User: Which surface of the Spongiibacter globin does this nanobody cover?

Target sequence: MQSPYEMLGEAGIRHLVDRFYQYMDSEARYAEIRAMHAQDLGPVREYFSQYLISWMGGPPVYMESRGSMCITAAHKPLGIQPRHSQQWLDCFADALSDRDDAEQLKQMLMPPLAAITRMLEAKTAKA

Starting nanobody: EVQLVESGGGLVQPGGSLTLSCAASGSTSGIFLMAWYRQAPGKKRELVAGILDDGIALYMDSVKGRFTISRDNAKNSVYLQMNSLRAEDTAVYYCAAGSEDGNSPPKDYWGQGTLVTVSS

Folding the sequences together gives this model.
């Protein structure tokens, strides 16, 4: 069984991250989570790319943000709500949908990503 | 099906103010967010501000403290009050709506745009 890293490669993962932020930047249905990010997406794009490379089974990288997804990395979070997580997951699913292997990747990636978003909701819910 | 119509664009001096309006019509019950985007010449379209169906306002860092988004539920309208305008605010401003219709993924709707020029 191939890992997601073996299916995508580093270039594929970086392209996926570019598409993810392109959808977040351009689609009004994602405007709420876009507003939770800094104006310049450059730093978070690089950080999230490095995170996903490591998380998907690629080479380890020095920086790690698994406890702070792109929603929280750009702002001091005050409470990630279920609607933010759903928007984020939908945006990620959109980014995957451009690929021929999209259904397989969604089956492999979306359940664990959903679990991470639920953990972040719990972690940020209290003041 | 949602229709969005913007108005209020124009020429204004730096430091000046302008109010943009967006009226929504059609199947508006599914709208969970209305937002303003802008596109300056040679740049990609970018989010400016948004307002949720419960009234929570969202602002990008470049406009915080200068722009205020608000809504009038009776008129299905949203407004963008733009104060302390700068040359870099010059752009075509687009109204957009995020909407859900039950079983389908959420959809976006867009207005035609209104030009704001900030020039001395």

Expert: It covers a mostly charged stretch of loop and helix from target Glu27 to Gln39, using all three CDRs and part of its framework. Numbering is sequential along each chain and follows no antibody scheme. All structures and binding effects here are computed, and none is measured.

User: How does Phe32Tyr alter the way the binder recognises the target?

Expert: Phe32, in CDR1, rests against target Arg29. Predicted recognition worsens sharply. The variant has no reliable pose, so I can only infer that the added hydroxyl fits poorly beside the arginine.

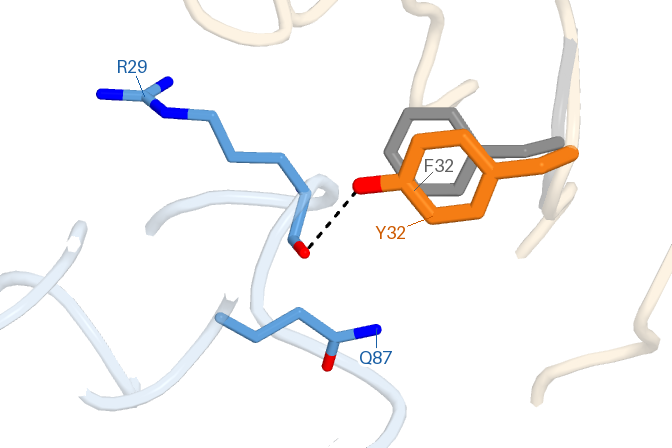
Phe32Tyr near target Arg29 and Gln87, with the old side chain gray, the new one orange and target residues blue. These views use one predicted model apiece and draw its polar contacts as dashes; only those that persist from model to model count as bonds in the text.

User: Does Phe32Gln do anything to binding at all?

Expert: This removes the ring that meets target Arg29. Predicted binding weakens greatly, and no convincing complex forms. With both replacements failing, the site seems to prefer a plain, nonpolar ring.

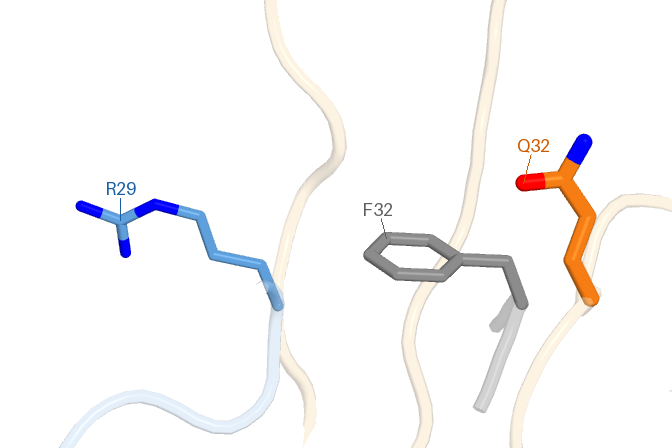
Phe32Gln beside target Arg29.

User: Does Ile56Val help or hurt?

Expert: Ile56, in CDR2, has no stable contact with the target. The mutation is predicted to do neither, so the start remains the incumbent, our best design so far. Valine makes no lasting contact either, which may be why trimming a methyl group matters little.

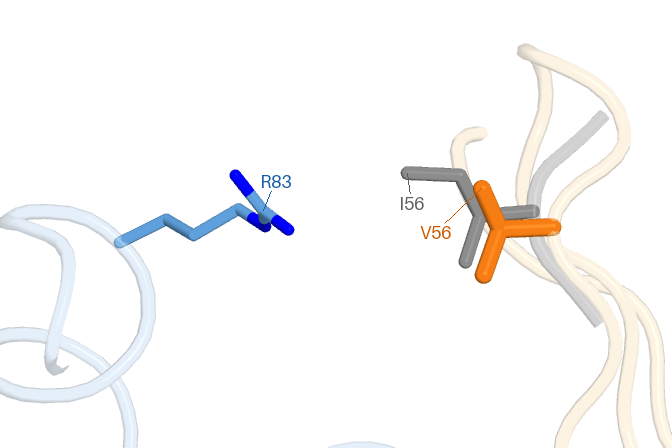
Ile56Val with target Arg83.

User: I need a binder at least as good as the incumbent. Does Asp108Ser clear that bar?

Expert: Asp108, in CDR3, lies against target Glu27, Ala28 and Arg29. Despite the like charge of Glu27, it hydrogen-bonds to the backbone of the other two and forms a salt bridge with Arg29. The variant is predicted to fall short. Its placement is uncertain, but a short, neutral serine probably cannot sustain that network.

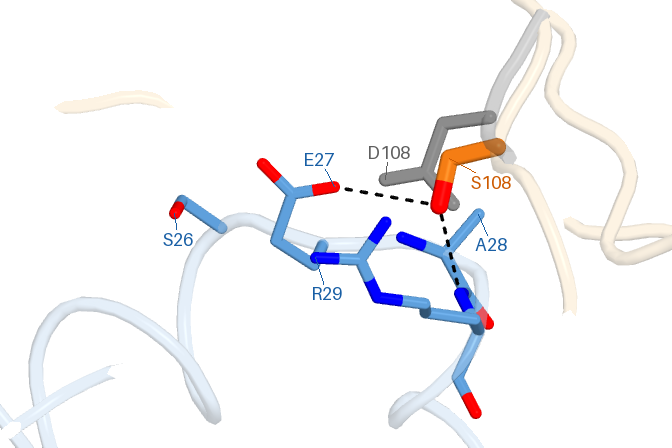
Asp108Ser with target Ser26 through Arg29.

User: How does Ala57Pro alter recognition?

Expert: Ala57, in CDR2, makes no consistent target contact. Predicted recognition improves, and this becomes the incumbent. Proline adds no contact to explain the gain, though its rigid ring may steady the binder's backbone.

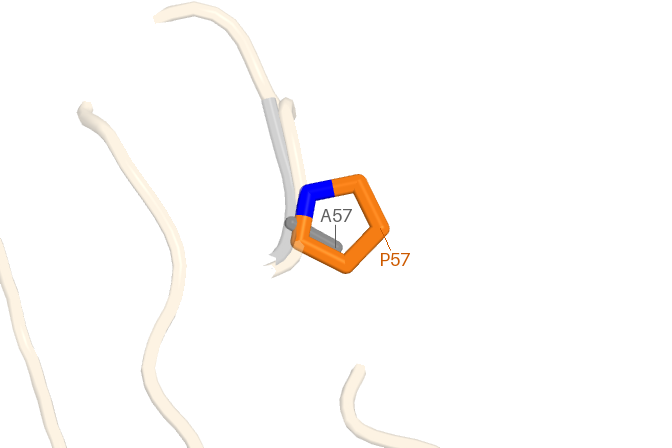
Ala57Pro, with no target residue close enough to draw.

User: With Ala57Pro in place, does Leu52Ile do anything to binding?

Expert: Leu52, in CDR2, leans on target Glu32. Yes, the mutation weakens predicted binding. Isoleucine keeps that contact, while binder Trp110 gains one with target Ala28 and binder Asp108 loses its packing against target Glu27. The new shape may shift how the nanobody sits.

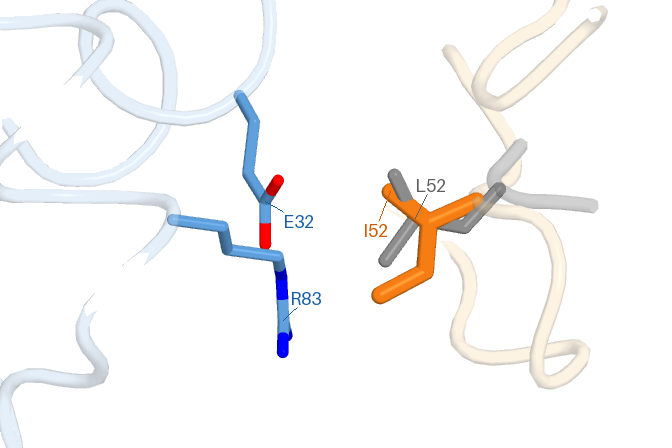
Leu52Ile near target Glu32 and Arg83.

User: Does Asp108Tyr help or hurt?

Expert: The aspartate being replaced holds the target loop through its backbone and the charge of Arg29. The mutation is predicted to hurt badly, leaving no dependable pose. Tyrosine lacks the charge and is probably too bulky here.

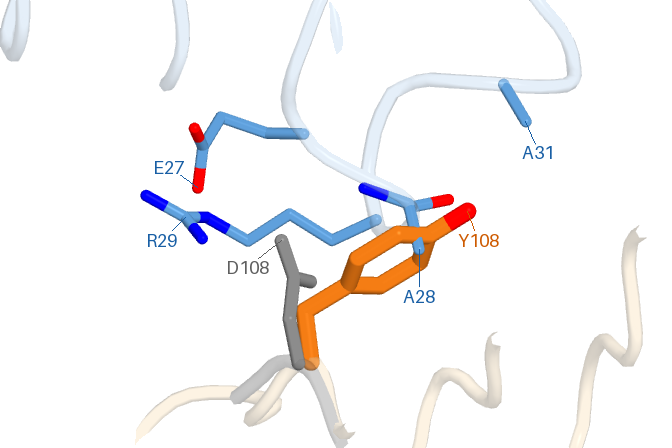
Asp108Tyr overlaid on the earlier design's pose, with target Glu27, Ala28, Arg29 and Ala31.

User: Is Glu100Gln at least as good as the incumbent?

Expert: Glu100, in CDR3, has no regular partner on the target. Yes, the variant surpasses the incumbent in the predictions, so Ala57Pro+Glu100Gln carries forward. Glutamine has no regular partner either, and binder Met60 loses contact with target Arg34, so the contacts don't explain it. Removing a negative charge might ease repulsion from the target's acidic residues.

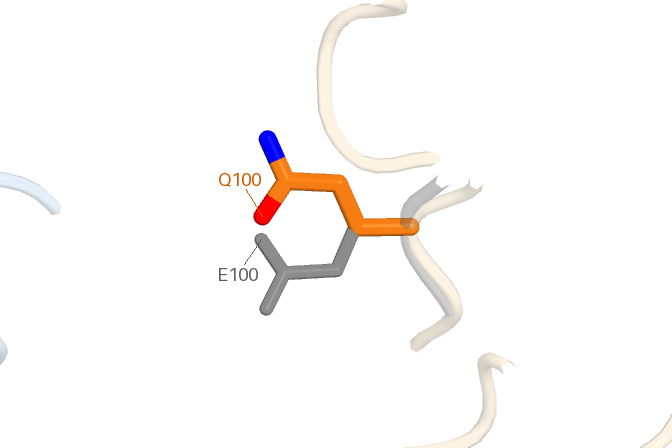
Glu100Gln, with no target residue near enough to show.

User: How does Ala96Trp change recognition?

Expert: Ala96, at the base of CDR3, only grazes target Ala28. Modelled recognition becomes far worse. No clear binding mode emerges, plausibly because the large indole has no room against the target loop.

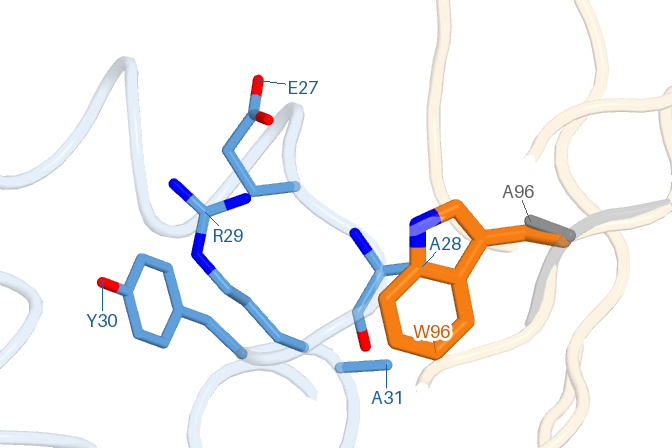
Ala96Trp laid onto the earlier design's pose, with target Glu27 through Ala31.

User: Does Leu58Tyr affect binding at all?

Expert: In the incumbent, Leu58 of CDR2 sits against target Glu32. Yes, predicted binding is much weaker. Tyrosine touches target Ala31, Glu32 and Ala35. Elsewhere, binder Lys44 gains a salt bridge to target Asp25, and binder Ser62 loses a hydrogen bond to target Gln39. The ring may push the binder into a poorer fit even while touching more of the helix.

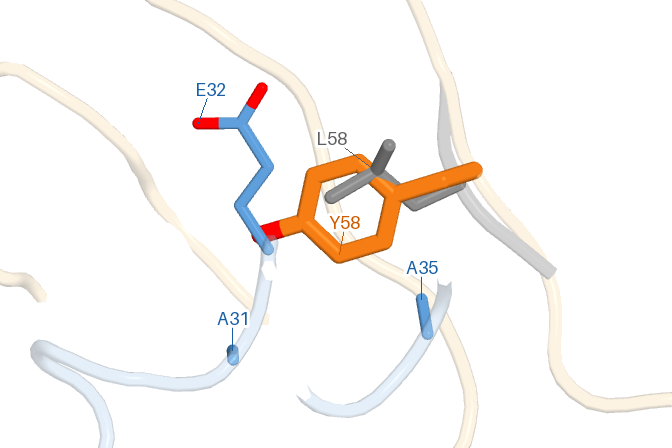
Leu58Tyr beside target Ala31, Glu32 and Ala35.

User: Does Gly98Asp help or hurt?

Expert: Gly98, in CDR3, just brushes target Ala28. The mutation is predicted to hurt severely. There is no trustworthy pose to inspect, but a charged side chain may crowd the target loop, or CDR3 may need glycine's backbone freedom.

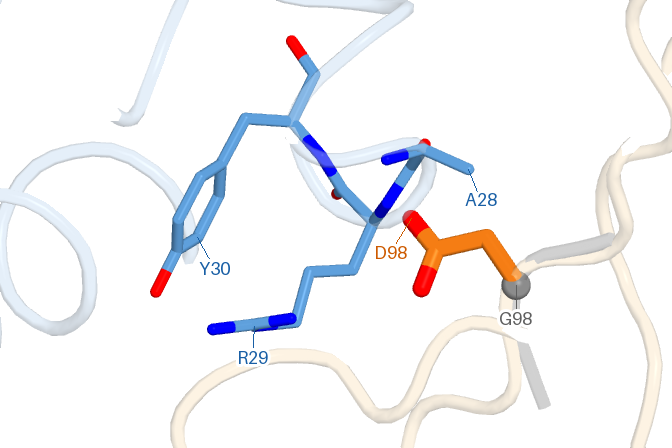
Gly98Asp superimposed on the earlier design's pose, with target Ala28, Arg29 and Tyr30.

User: Does Ile56Thr clear the bar set by the incumbent?

Expert: Binder Ile56 still has no stable target contact. Yes, the variant is predicted to be better, and Ile56Thr+Ala57Pro+Glu100Gln becomes the incumbent. Threonine gains no contact. Since the similarly sized valine is neutral in an earlier round, the benefit may come from polarity, although the surrounding sequence also differs.

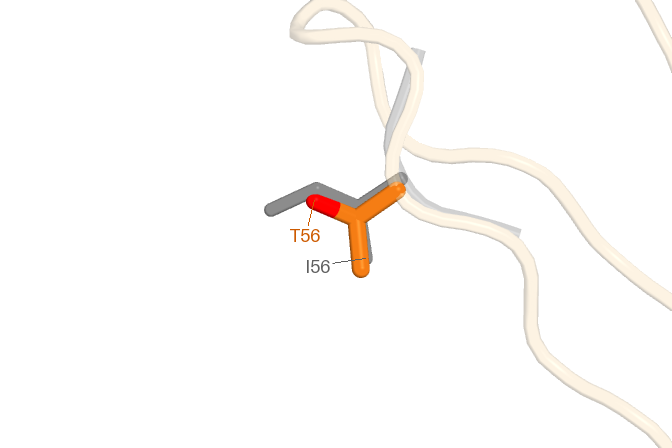
Ile56Thr, with no target residue within drawing range.

User: How does Ala96Asp alter recognition?

Expert: This again replaces the binder alanine that lightly touches target Ala28. Predicted recognition worsens greatly, with no settled pose. Aspartate and tryptophan differ chemically but both outsize alanine, which suggests that space is limiting.

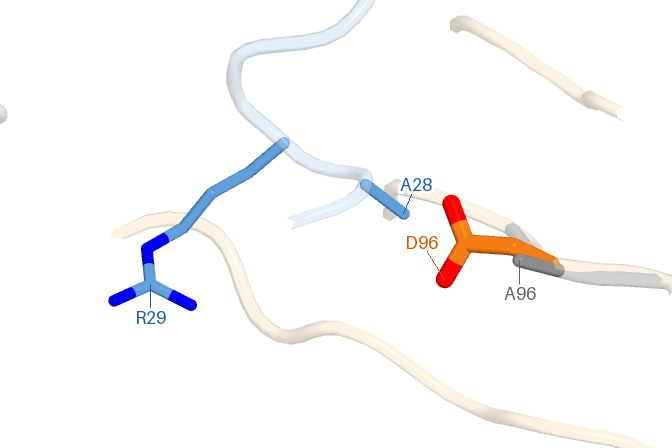
Ala96Asp overlaid on the earlier design's pose, with target Ala28 and Arg29.

User: Does Asp108Gln do anything to binding?

Expert: An amide replaces the binder carboxylate that engages target Arg29 and the loop backbone. Yes, predicted binding drops steeply, and the variant cannot be placed reliably. Glutamine can form hydrogen bonds, so aspartate's charge or shorter reach probably matters.

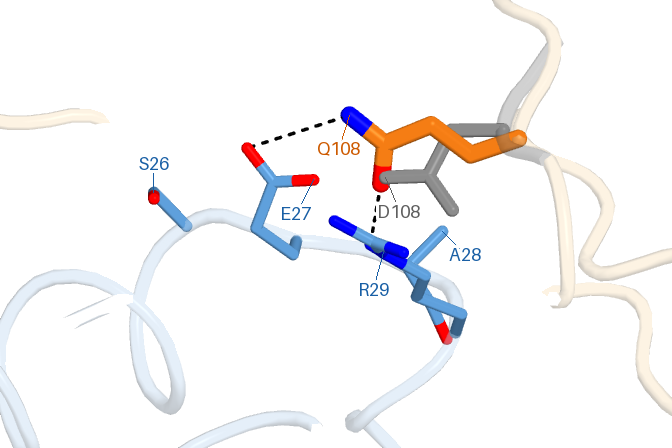
Asp108Gln with target Ser26 through Arg29.

User: Does Leu52Val help or hurt?

Expert: This shortens the binder leucine resting on target Glu32. It does neither in the predictions, and the incumbent stays. Valine keeps the contact, and binder Asp54 gains a salt bridge to target Arg83. Valine branches near the backbone just as isoleucine does, so branching alone is unlikely to explain that earlier loss, unless the new bridge offsets its cost here.

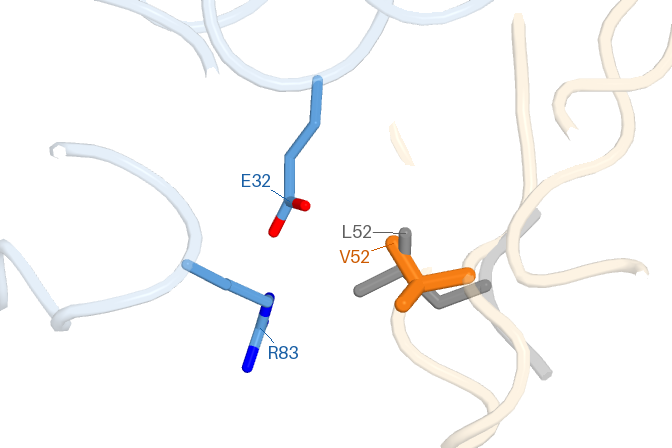
Leu52Val near target Glu32 and Arg83.

User: Does Asp108Leu at least match the incumbent?

Expert: Leucine has roughly the shape of the aspartate that bonds to target Ala28 and Arg29. No, the variant is predicted to fall far short, with no credible pose. Shape alone seems insufficient, as leucine's side chain can form neither hydrogen bonds nor a salt bridge.

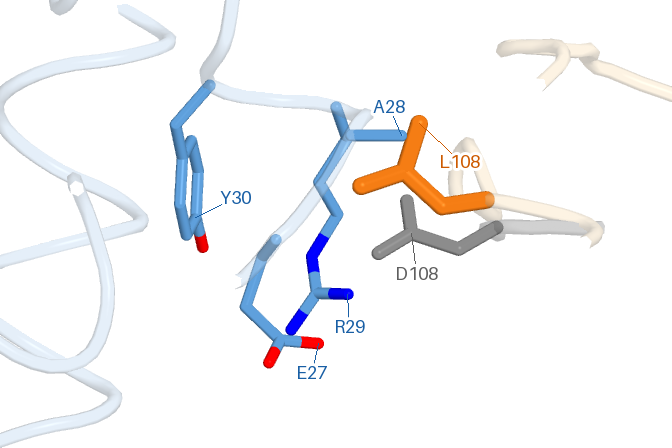
Asp108Leu laid onto the earlier design's pose, with target Glu27 through Tyr30.

User: How does Pro106Gln alter recognition?

Expert: Pro106, in CDR3, nestles against target Arg29. Predicted recognition is far worse. Glutamine gives up that packing and hydrogen-bonds to target Asp90 instead. The new bond apparently cannot replace proline's fit against the arginine, or perhaps its stiffening of CDR3.

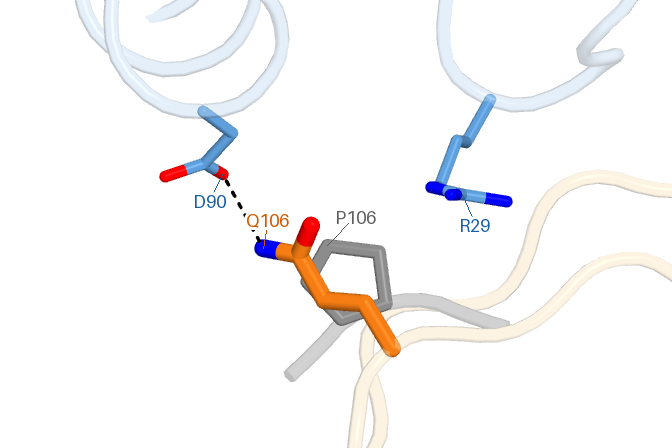
Pro106Gln with target Arg29 and Asp90.

User: Which design ranks best overall?

Expert: Ile56Thr+Ala57Pro+Glu100Gln, which is predicted to be far better than the start and has a confidently modelled interface.

Its sequence is: EVQLVESGGGLVQPGGSLTLSCAASGSTSGIFLMAWYRQAPGKKRELVAGILDDGTPLYMDSVKGRFTISRDNAKNSVYLQMNSLRAEDTAVYYCAAGSQDGNSPPKDYWGQGTLVTVSS

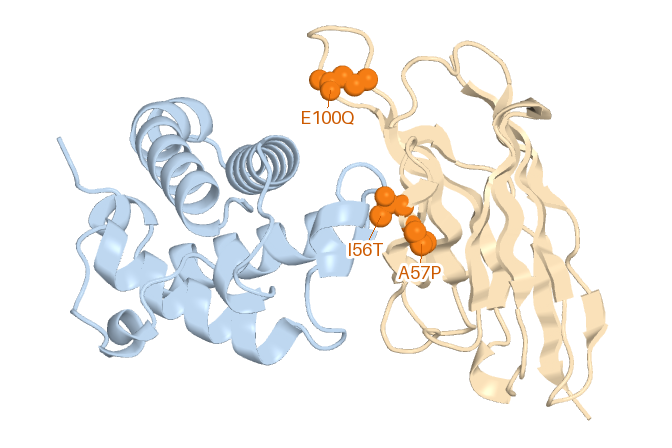
The final complex, with the target pale blue, the binder pale orange and the side chains of Ile56Thr+Ala57Pro+Glu100Gln as orange spheres.

User: What does this target want from a binder?

Expert: The predictions favor a close fit around target Ala28 and Arg29. Binder Asp108 supplies a short carboxylate for the backbone and the arginine's charge, while the nonpolar rings of binder Phe32 and Pro106 lie against that arginine. Binder Ala96 and Gly98 appear to need to stay small.

Along the target helix at Glu32, they favor aliphatic side chains: leucine or valine at binder position 52, and leucine over tyrosine at 58. Binder Leu33, Tyr37, Leu47 and Met60 add packing, and the backbone of binder Asp61 and Ser62 bonds to target Gln39, though no round tests these positions.

The predicted gains all come from binder positions without stable target contacts: threonine at 56, proline at 57 and glutamine at 100. The predictions argue against adding bulk beside target Ala28, replacing the side chains around target Arg29, or assuming that an extra contact makes a better binder.